# Side-chain swaps in a helical minibinder against a corn snake lectin

The starting design was a minibinder of 79 residues, folded into two helices joined by a short loop. It lay along a largely helical surface of its target, C-type lectin domain family 4 member K-like isoform X2 from Pantherophis guttatus. All structures and binding outcomes described here were computed, not measured.

Target sequence, possibly one domain of the protein: MDKSKPHIEKPLEHLGKRLEEVLKDPGLKLNTPKKTAEEAIKLPAYIKHADKKLQDHRKSYYALFQKTAKAANGWNLSGMNLYYISKGKKTWYDAENFCVSRESHLASILSDEEQNYLNTQLSEPSWIGLSTANKGDNWEWSDGSKLITEYWSHHPRPSKVSRKGDRGCTLINPSMGSRNWIYANCHEPRNWVCKESLAVGKK

Starting binder sequence: STKKIFKKLAKEGEKSEEKLEELAEELREVVEEAIDNPLDAKEIKKQVREIEKESFKLLKEFAKKYVKAIKEAEEEEDN

Co-folded model of the target and the binder:
Amino acid sequence: MDKSKPHIEKPLEHLGKRLEEVLKDPGLKLNTPKKTAEEAIKLPAYIKHADKKLQDHRKSYYALFQKTAKAANGWNLSGMNLYYISKGKKTWYDAENFCVSRESHLASILSDEEQNYLNTQLSEPSWIGLSTANKGDNWEWSDGSKLITEYWSHHPRPSKVSRKGDRGCTLINPSMGSRNWIYANCHEPRNWVCKESLAVGKK
Amino acid sequence: STKKIFKKLAKEGEKSEEKLEELAEELREVVEEAIDNPLDAKEIKKQVREIEKESFKLLKEFAKKYVKAIKEAEEEEDN
Repeated sequence: MDKSKPHIEKPLEHLGKRLEEVLKDPGLKLNTPKKTAEEAIKLPAYIKHADKKLQDHRKSYYALFQKTAKAANGWNLSGMNLYYISKGKKTWYDAENFCVSRESHLASILSDEEQNYLNTQLSEPSWIGLSTANKGDNWEWSDGSKLITEYWSHHPRPSKVSRKGDRGCTLINPSMGSRNWIYANCHEPRNWVCKESLAVGKK
Repeated sequence: STKKIFKKLAKEGEKSEEKLEELAEELREVVEEAIDNPLDAKEIKKQVREIEKESFKLLKEFAKKYVKAIKEAEEEEDN
């Protein structure tokens, strides 16, 4: 579909002008039933409304189709989520931007099952969605999930992030056992994991 | 397998996506007919309604198959 051009807007404008011409013609006006003229004058708006509905249907369809295509072609399905495991490396920021461009985020880890699953799938230290907010030492998931489970390799949790204005970012390292989250410099290129929900009617 | 379930659905979805694009072109063609016959409002509205109904039907049918595919995938994951 050519998204760079108004698909129906010019033809609808032309129809409106054509209706003005026809309904101003004295000969045609005298021979046109009033009800017919009333219905005709409403056509441009009626069709514009239908076009909007078609656009909305295509948008909804495409969203479902994209989830389907991801599940069919290279994203891993587990626990009602799709995971993309990178083959290349990016900074934490570039990785999050990549995930967002794919209608996803760097992965949150919200359960033991999810942590174990990722540990079985990953072969390299990989960025996950946990980073500090600019306002201090608060760790937050980039997808907005609550931080309810933690698998830091250090105890206590890293509470001292660089005070030089750098955000702290988190790697999951599959070679370090079940508690394998590592604080790391967000500008280091690393493998990454995206996560997206398959839930109907969402994103 | 889960991948196989969604590959079948994706193949069906490609055909329906093409038809949705065709319906958008059909609506444009109806506008061109209306330009040539601007007082034929009843027939034009009928054609528009049929296009809109078919568009919604394609979306609804794919959404039902999508939900079914998710349920099938969940059952395989649990096994």

The binder's first helix began beside target T68, A71 and A72, ran past target Y61 and L54, and ended against target P11, H14 and L15. The loop turned near target L19 and V22. The second helix travelled back along target L43, Y46, H57 and L64, finishing near target M80 and L198. Most of this long interface was nonpolar, with scattered hydrogen bonds and salt bridges.

Each step made one swap in the incumbent, meaning the best design so far, and was judged against it.

## Step 1: A10L

The swap A10L, in the binder's first helix, came out ahead in the prediction. Alanine had only grazed target F65, T68 and A72, whereas leucine settled against target F65, T68 and A69. The longer nonpolar side chain probably filled space that a methyl group had left open beside the aromatic ring. A10L was carried forward.

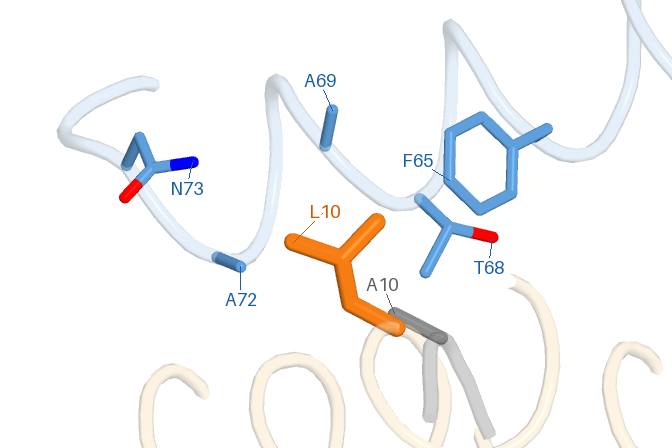
A10L is shown with the old side chain in gray, the new one in orange, and target F65, T68, A69, A72 and N73 in blue. Only one of the repeated predictions is pictured each time, with dashes for its possible hydrogen bonds; the discussion ignores those that don't recur across predictions.

## Step 2: A63L

In the second helix, A63L scored about level with the incumbent and was set aside. Leucine turned a faint contact with target L64 into a fuller one and reached target V200, while binder L39 lost its contact with target L23. The same alanine-to-leucine change thus had a different value at a different site.

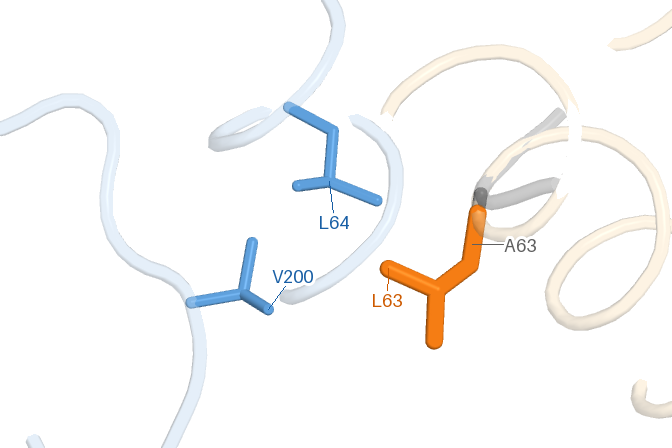
A63L is shown beside target L64 and V200.

## Step 3: L20F

L20F, in the first helix, left predicted binding essentially unchanged. Phenylalanine kept leucine's contacts with target R58 and Y61 and added target H57. A salt bridge formed between binder E17 and target R58, while another, between binder K45 and target E39, disappeared. These changes may have offset each other, and leucine stayed.

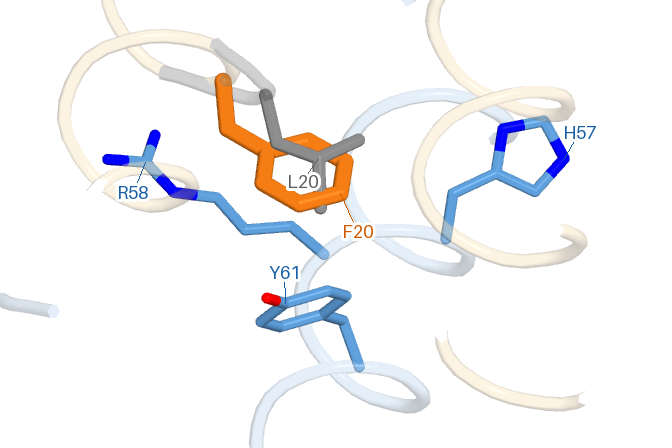
L20F is shown with target H57, R58 and Y61.

## Step 4: E17M

The score did not separate E17M from the incumbent. Glutamate at this first-helix position had rested against target Y62, and methionine extended that contact to target Y61 and F65. A flexible nonpolar chain generally suits aromatic neighbours, but the wider contact brought no clear benefit, so the swap was dropped.

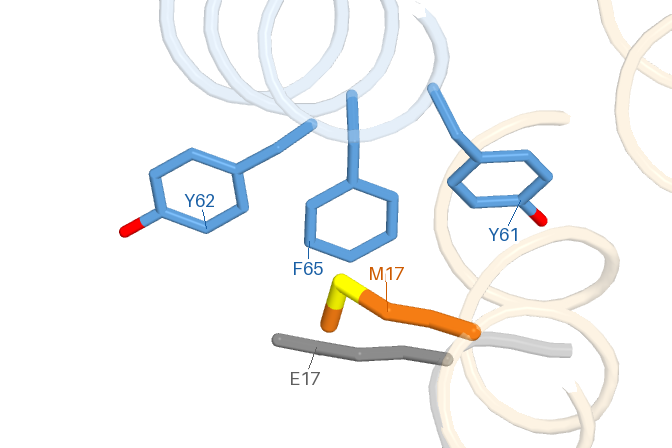
E17M is shown near target Y61, Y62 and F65.

## Step 5: L39M

In the binder's loop, L39M was predicted neither to strengthen nor to weaken binding. Methionine lay against target V22 and L23, as leucine had, and also reached target A40. The backbone of binder I35 gained a hydrogen bond to target R18. Leucine apparently served this nonpolar patch well enough, and it was retained.

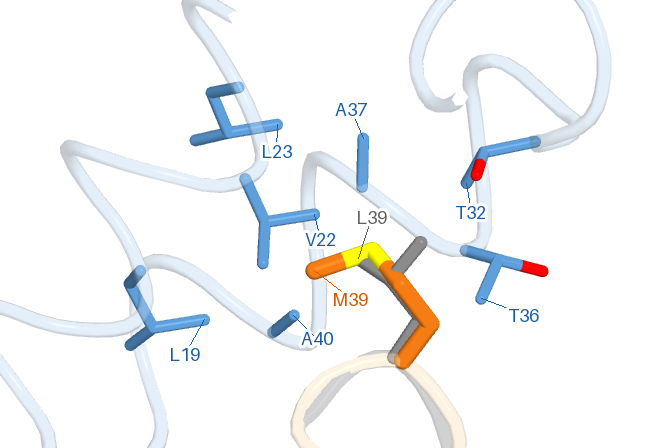
L39M is shown among target residues including V22, L23 and A40.

## Step 6: A41V

A41V, at the start of the second helix, came out about even and was not kept. Valine added target L43 to alanine's contacts with target E39 and A40. Nearby, binder E32 replaced binder I35 against target P11, the I35 backbone gained a hydrogen bond to target R18, and binder P38 lost target V22. The extra bulk seemed mainly to redistribute contacts around the turn.

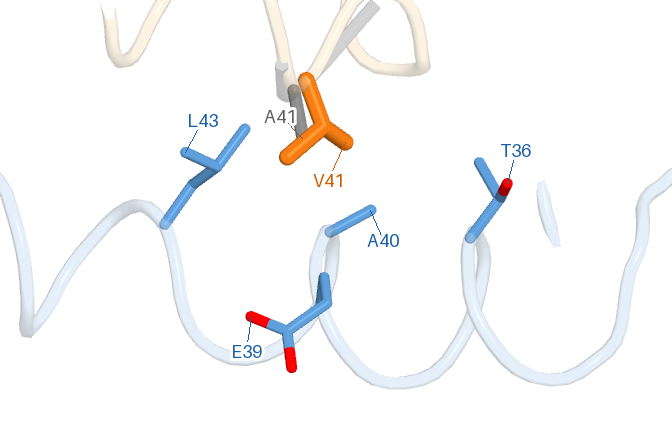
A41V is shown with target T36, E39, A40 and L43.

## Step 7: E74N

E74N, near the end of the second helix, was superior by the score. In the incumbent, glutamate had only brushed target M80. Asparagine sat against G79 in the same target loop and formed a hydrogen bond to its backbone.

Glycine leaves its backbone relatively accessible, and a short neutral amide can either donate or accept a hydrogen bond. That match plausibly explained the gain, although removing the negative charge may also have contributed. The incumbent became A10L/E74N.

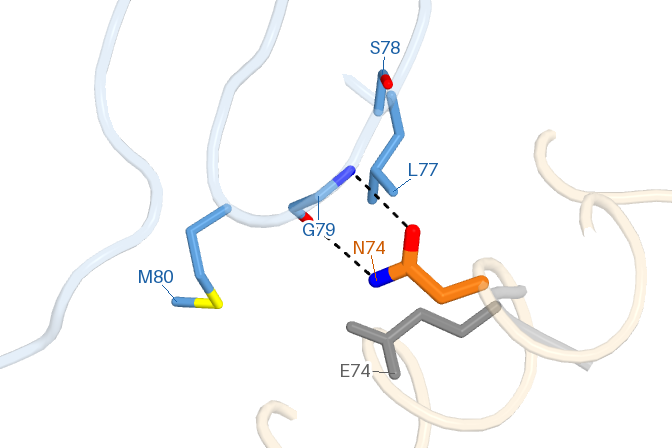
E74N is shown beside target L77, S78, G79 and M80.

## Step 8: E32W

Late in the first helix, E32W made no appreciable difference to the prediction. Glutamate had been at the edge of contact with target P11, while tryptophan leaned on both target P11 and H14. Elsewhere, binder E52 lost its contact with target L54. The large ring covered more of the target without a net advantage, and it was not adopted.

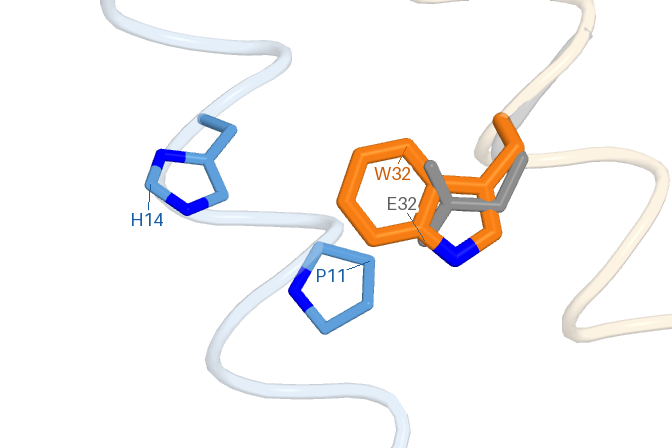
E32W is shown with target P11 and H14.

## Step 9: L39I

The loop swap L39I finished roughly level with the incumbent. Isoleucine met the same target residues, V22 and L23, and the backbone of binder I35 again gained a hydrogen bond to target R18. Together with the methionine result, this suggested that the patch accepted several nonpolar shapes. Leucine remained in place.

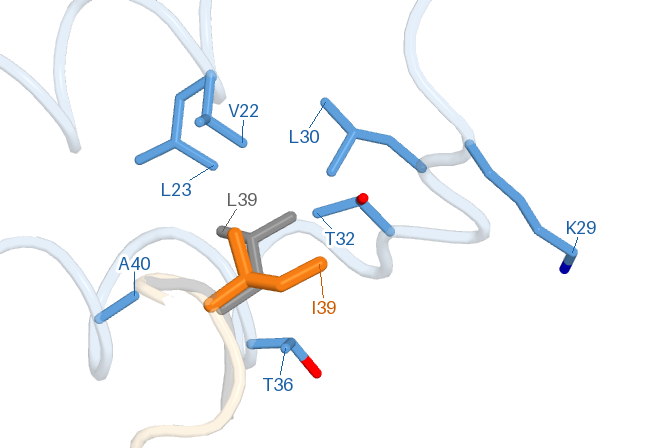
L39I is shown among target residues including V22, L23 and T32.

## Step 10: S16V

Predicted binding held about steady with S16V, in the first helix. Serine had both touched target Y61 and formed a hydrogen bond with it. Valine kept the touch but had no hydroxyl for the bond. Binder E52 also lost target L54, and binder F62 lost target F65. The hydrogen bond appeared dispensable, or else nonpolar contact compensated for it. Serine stayed.

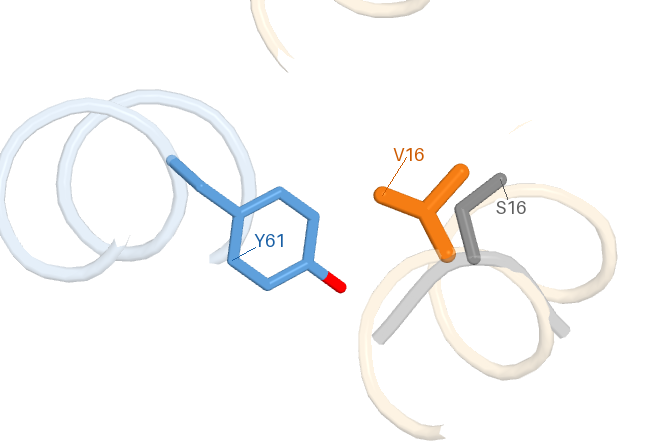
S16V is shown next to target Y61.

## Step 11: E12M

E12M, also in the first helix, was neither superior nor inferior by the score. Glutamate and methionine each made only marginal contact with target Y61, though binder L39 gained contact with target T32 at the distant loop. Position 12 probably lay too far from the target for its chemistry to matter much, and the incumbent stood.

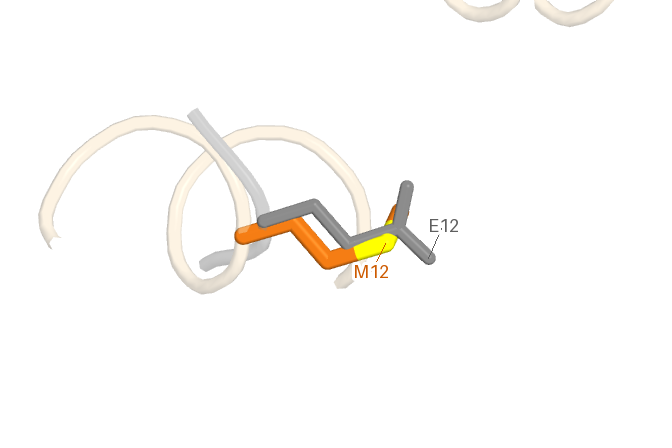
E12M is shown with no target residue close enough to be drawn.

## Step 12: F56T

Midway along the second helix, F56T came out about even in the prediction. Phenylalanine had rested on target H57, which the smaller threonine scarcely reached. The contacts of binder E52 with target L54 and binder F62 with target F65 were lost too. The ring evidently contributed less than its place at the interface suggested, but with no gain from the swap, it was retained.

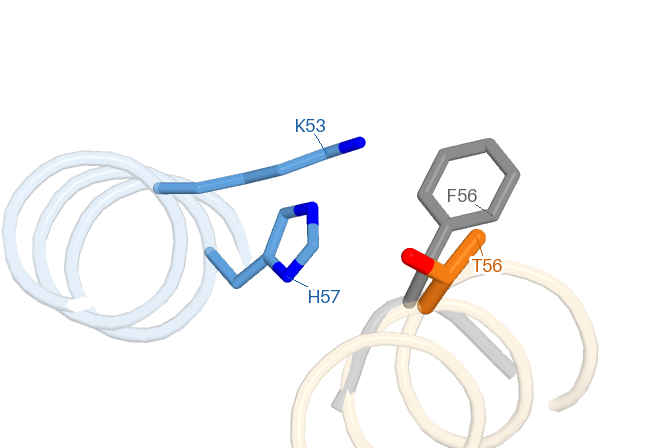
F56T is shown with target K53 and H57.

## Step 13: A34K

A34K, near the end of the first helix, produced no clear change in the score. Alanine had fitted against target L15, which lysine only skimmed. Binder R28 and E32 gained contact with target P11, while binder I35 exchanged target P11 and H14 for target R18. A charged side chain is an unlikely partner for leucine, but local rearrangement may have accommodated it. The swap was not kept.

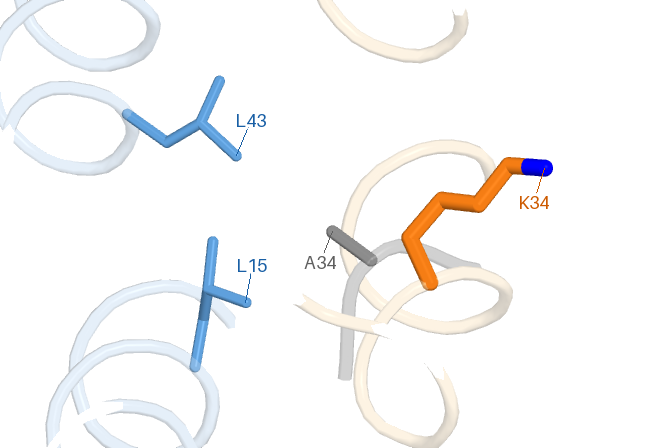
A34K is shown near target L15 and L43.

## Step 14: A34I

At the same position, A34I also scored about the same as the incumbent. Isoleucine preserved the contact with target L15. Binder E32 took over target P11 from binder I35, which now lay against target R18 and bonded to it through the backbone. Since small, charged and branched nonpolar residues fared alike, position 34 appeared permissive, and alanine stayed.

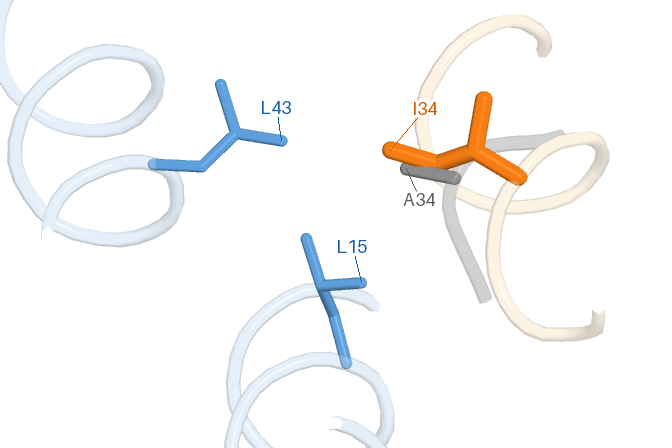
A34I is shown near target L15 and L43.

## Step 15: I70L

I70L, late in the second helix, was predicted to weaken binding. Isoleucine had contacted both target M80 and L198, but leucine held only L198. The losses extended to neighbours: binder F6 and A73 both came away from target L77, and binder Y66 no longer nestled against target L198.

These side chains are isomers, with isoleucine branching closer to the backbone. Shape was therefore the likely cause, with isoleucine perhaps helping to seat the ends of both binder helices. The swap was rejected.

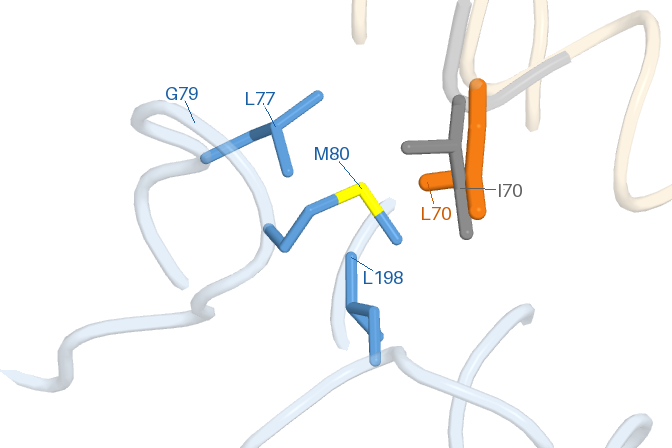
I70L is shown with target L77, G79, M80 and L198.

## Step 16: V48F

The prediction placed V48F, in the second helix, on a par with the incumbent. Valine had contacted target Y46, and phenylalanine reached target I47 and A50 as well. Binder K45 gained a backbone hydrogen bond to target Y46, and binder S55 drew against target H57. However, binder L27 and V31 lost target I47, and V31 also lost target L12. The ring seemed to gain surface at the first helix's expense, and valine remained.

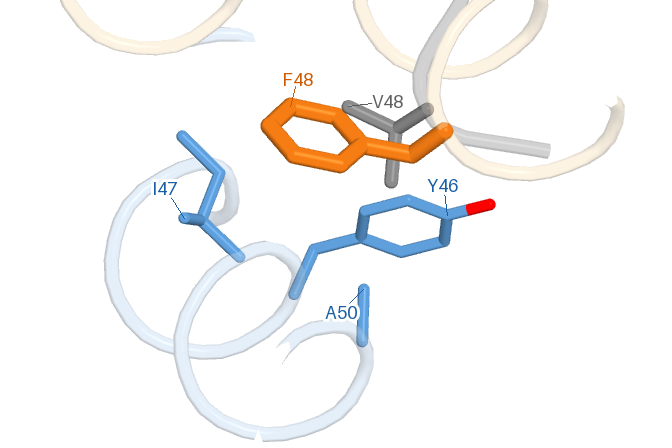
V48F is shown beside target Y46, I47 and A50.

## Step 17: K3R

K3R, at the start of the first helix, left the score much as it was. Lysine had made glancing contact with target A71 and A72, and arginine added only a similarly faint approach to target G74. None of these target residues offered a negative charge, which may explain why the two basic side chains fared alike. Lysine stayed.

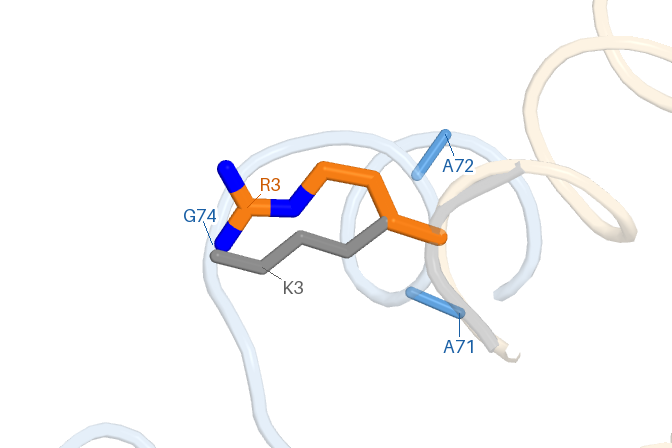
K3R is shown with target A71, A72 and G74.

## Step 18: A41R

A41R, at the start of the second helix, came out neither ahead nor behind. Arginine kept the contacts with target E39 and A40 and added target T36, but formed no salt bridge with the glutamate. Binder E32 gained target P11, and binder I35 gained both close contact and a backbone hydrogen bond with target R18. As with valine here, added contact did not translate into a predicted gain, and alanine was retained.

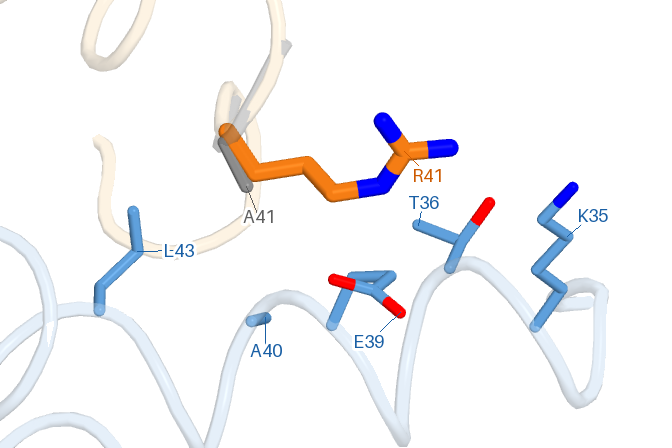
A41R is shown among target K35, T36, E39, A40 and L43.

## The resulting design: A10L/E74N

The best design overall carried A10L/E74N and came out far ahead of the starting design in the prediction, with a confidently modelled interface. Each swap had brought its own gain when introduced.

Final binder sequence: STKKIFKKLLKEGEKSEEKLEELAEELREVVEEAIDNPLDAKEIKKQVREIEKESFKLLKEFAKKYVKAIKEANEEEDN

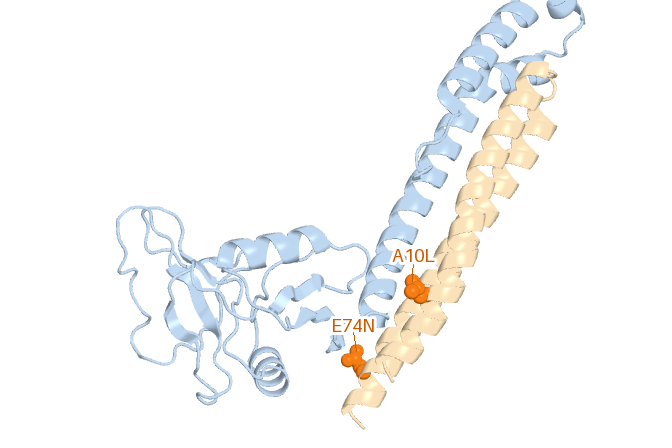
The whole final complex is shown with the target in pale blue, the binder in pale orange, and the A10L and E74N side chains as orange spheres.

## What this target wants from a binder

The predictions favored a long nonpolar face spread across both helices. In the final model, binder F6, L9 and L10 gathered around target T68, while binder L20, L59 and F62 surrounded target Y61. Binder L27 and I51 met target L54, and binder V31, I35, P38 and L39 followed the target from P11 to L23. Polar links included a salt bridge from binder E52 to target K53 and a hydrogen bond from binder Y66 to the backbone of target L198. Most of these positions were never varied, so their importance was inferred from structure alone.

The clearest preferences lay toward the end of the binder opposite its loop. The predictions favored leucine over alanine at position 10, against target F65, T68 and A69. They favored asparagine over glutamate at position 74, where a short neutral amide could bond to the backbone of target G79. At position 70 they favored isoleucine, spanning target M80 and L198, and leucine there was the swap to avoid.

Elsewhere, the predictions gave little reason to add bulk. Larger residues at binder positions 20, 32, 34, 41, 48 and 63 were tolerated without benefit, and position 39 accepted each nonpolar side chain tried. New contacts often came with losses elsewhere, so a swap was best judged by its modelled effect on the whole interface.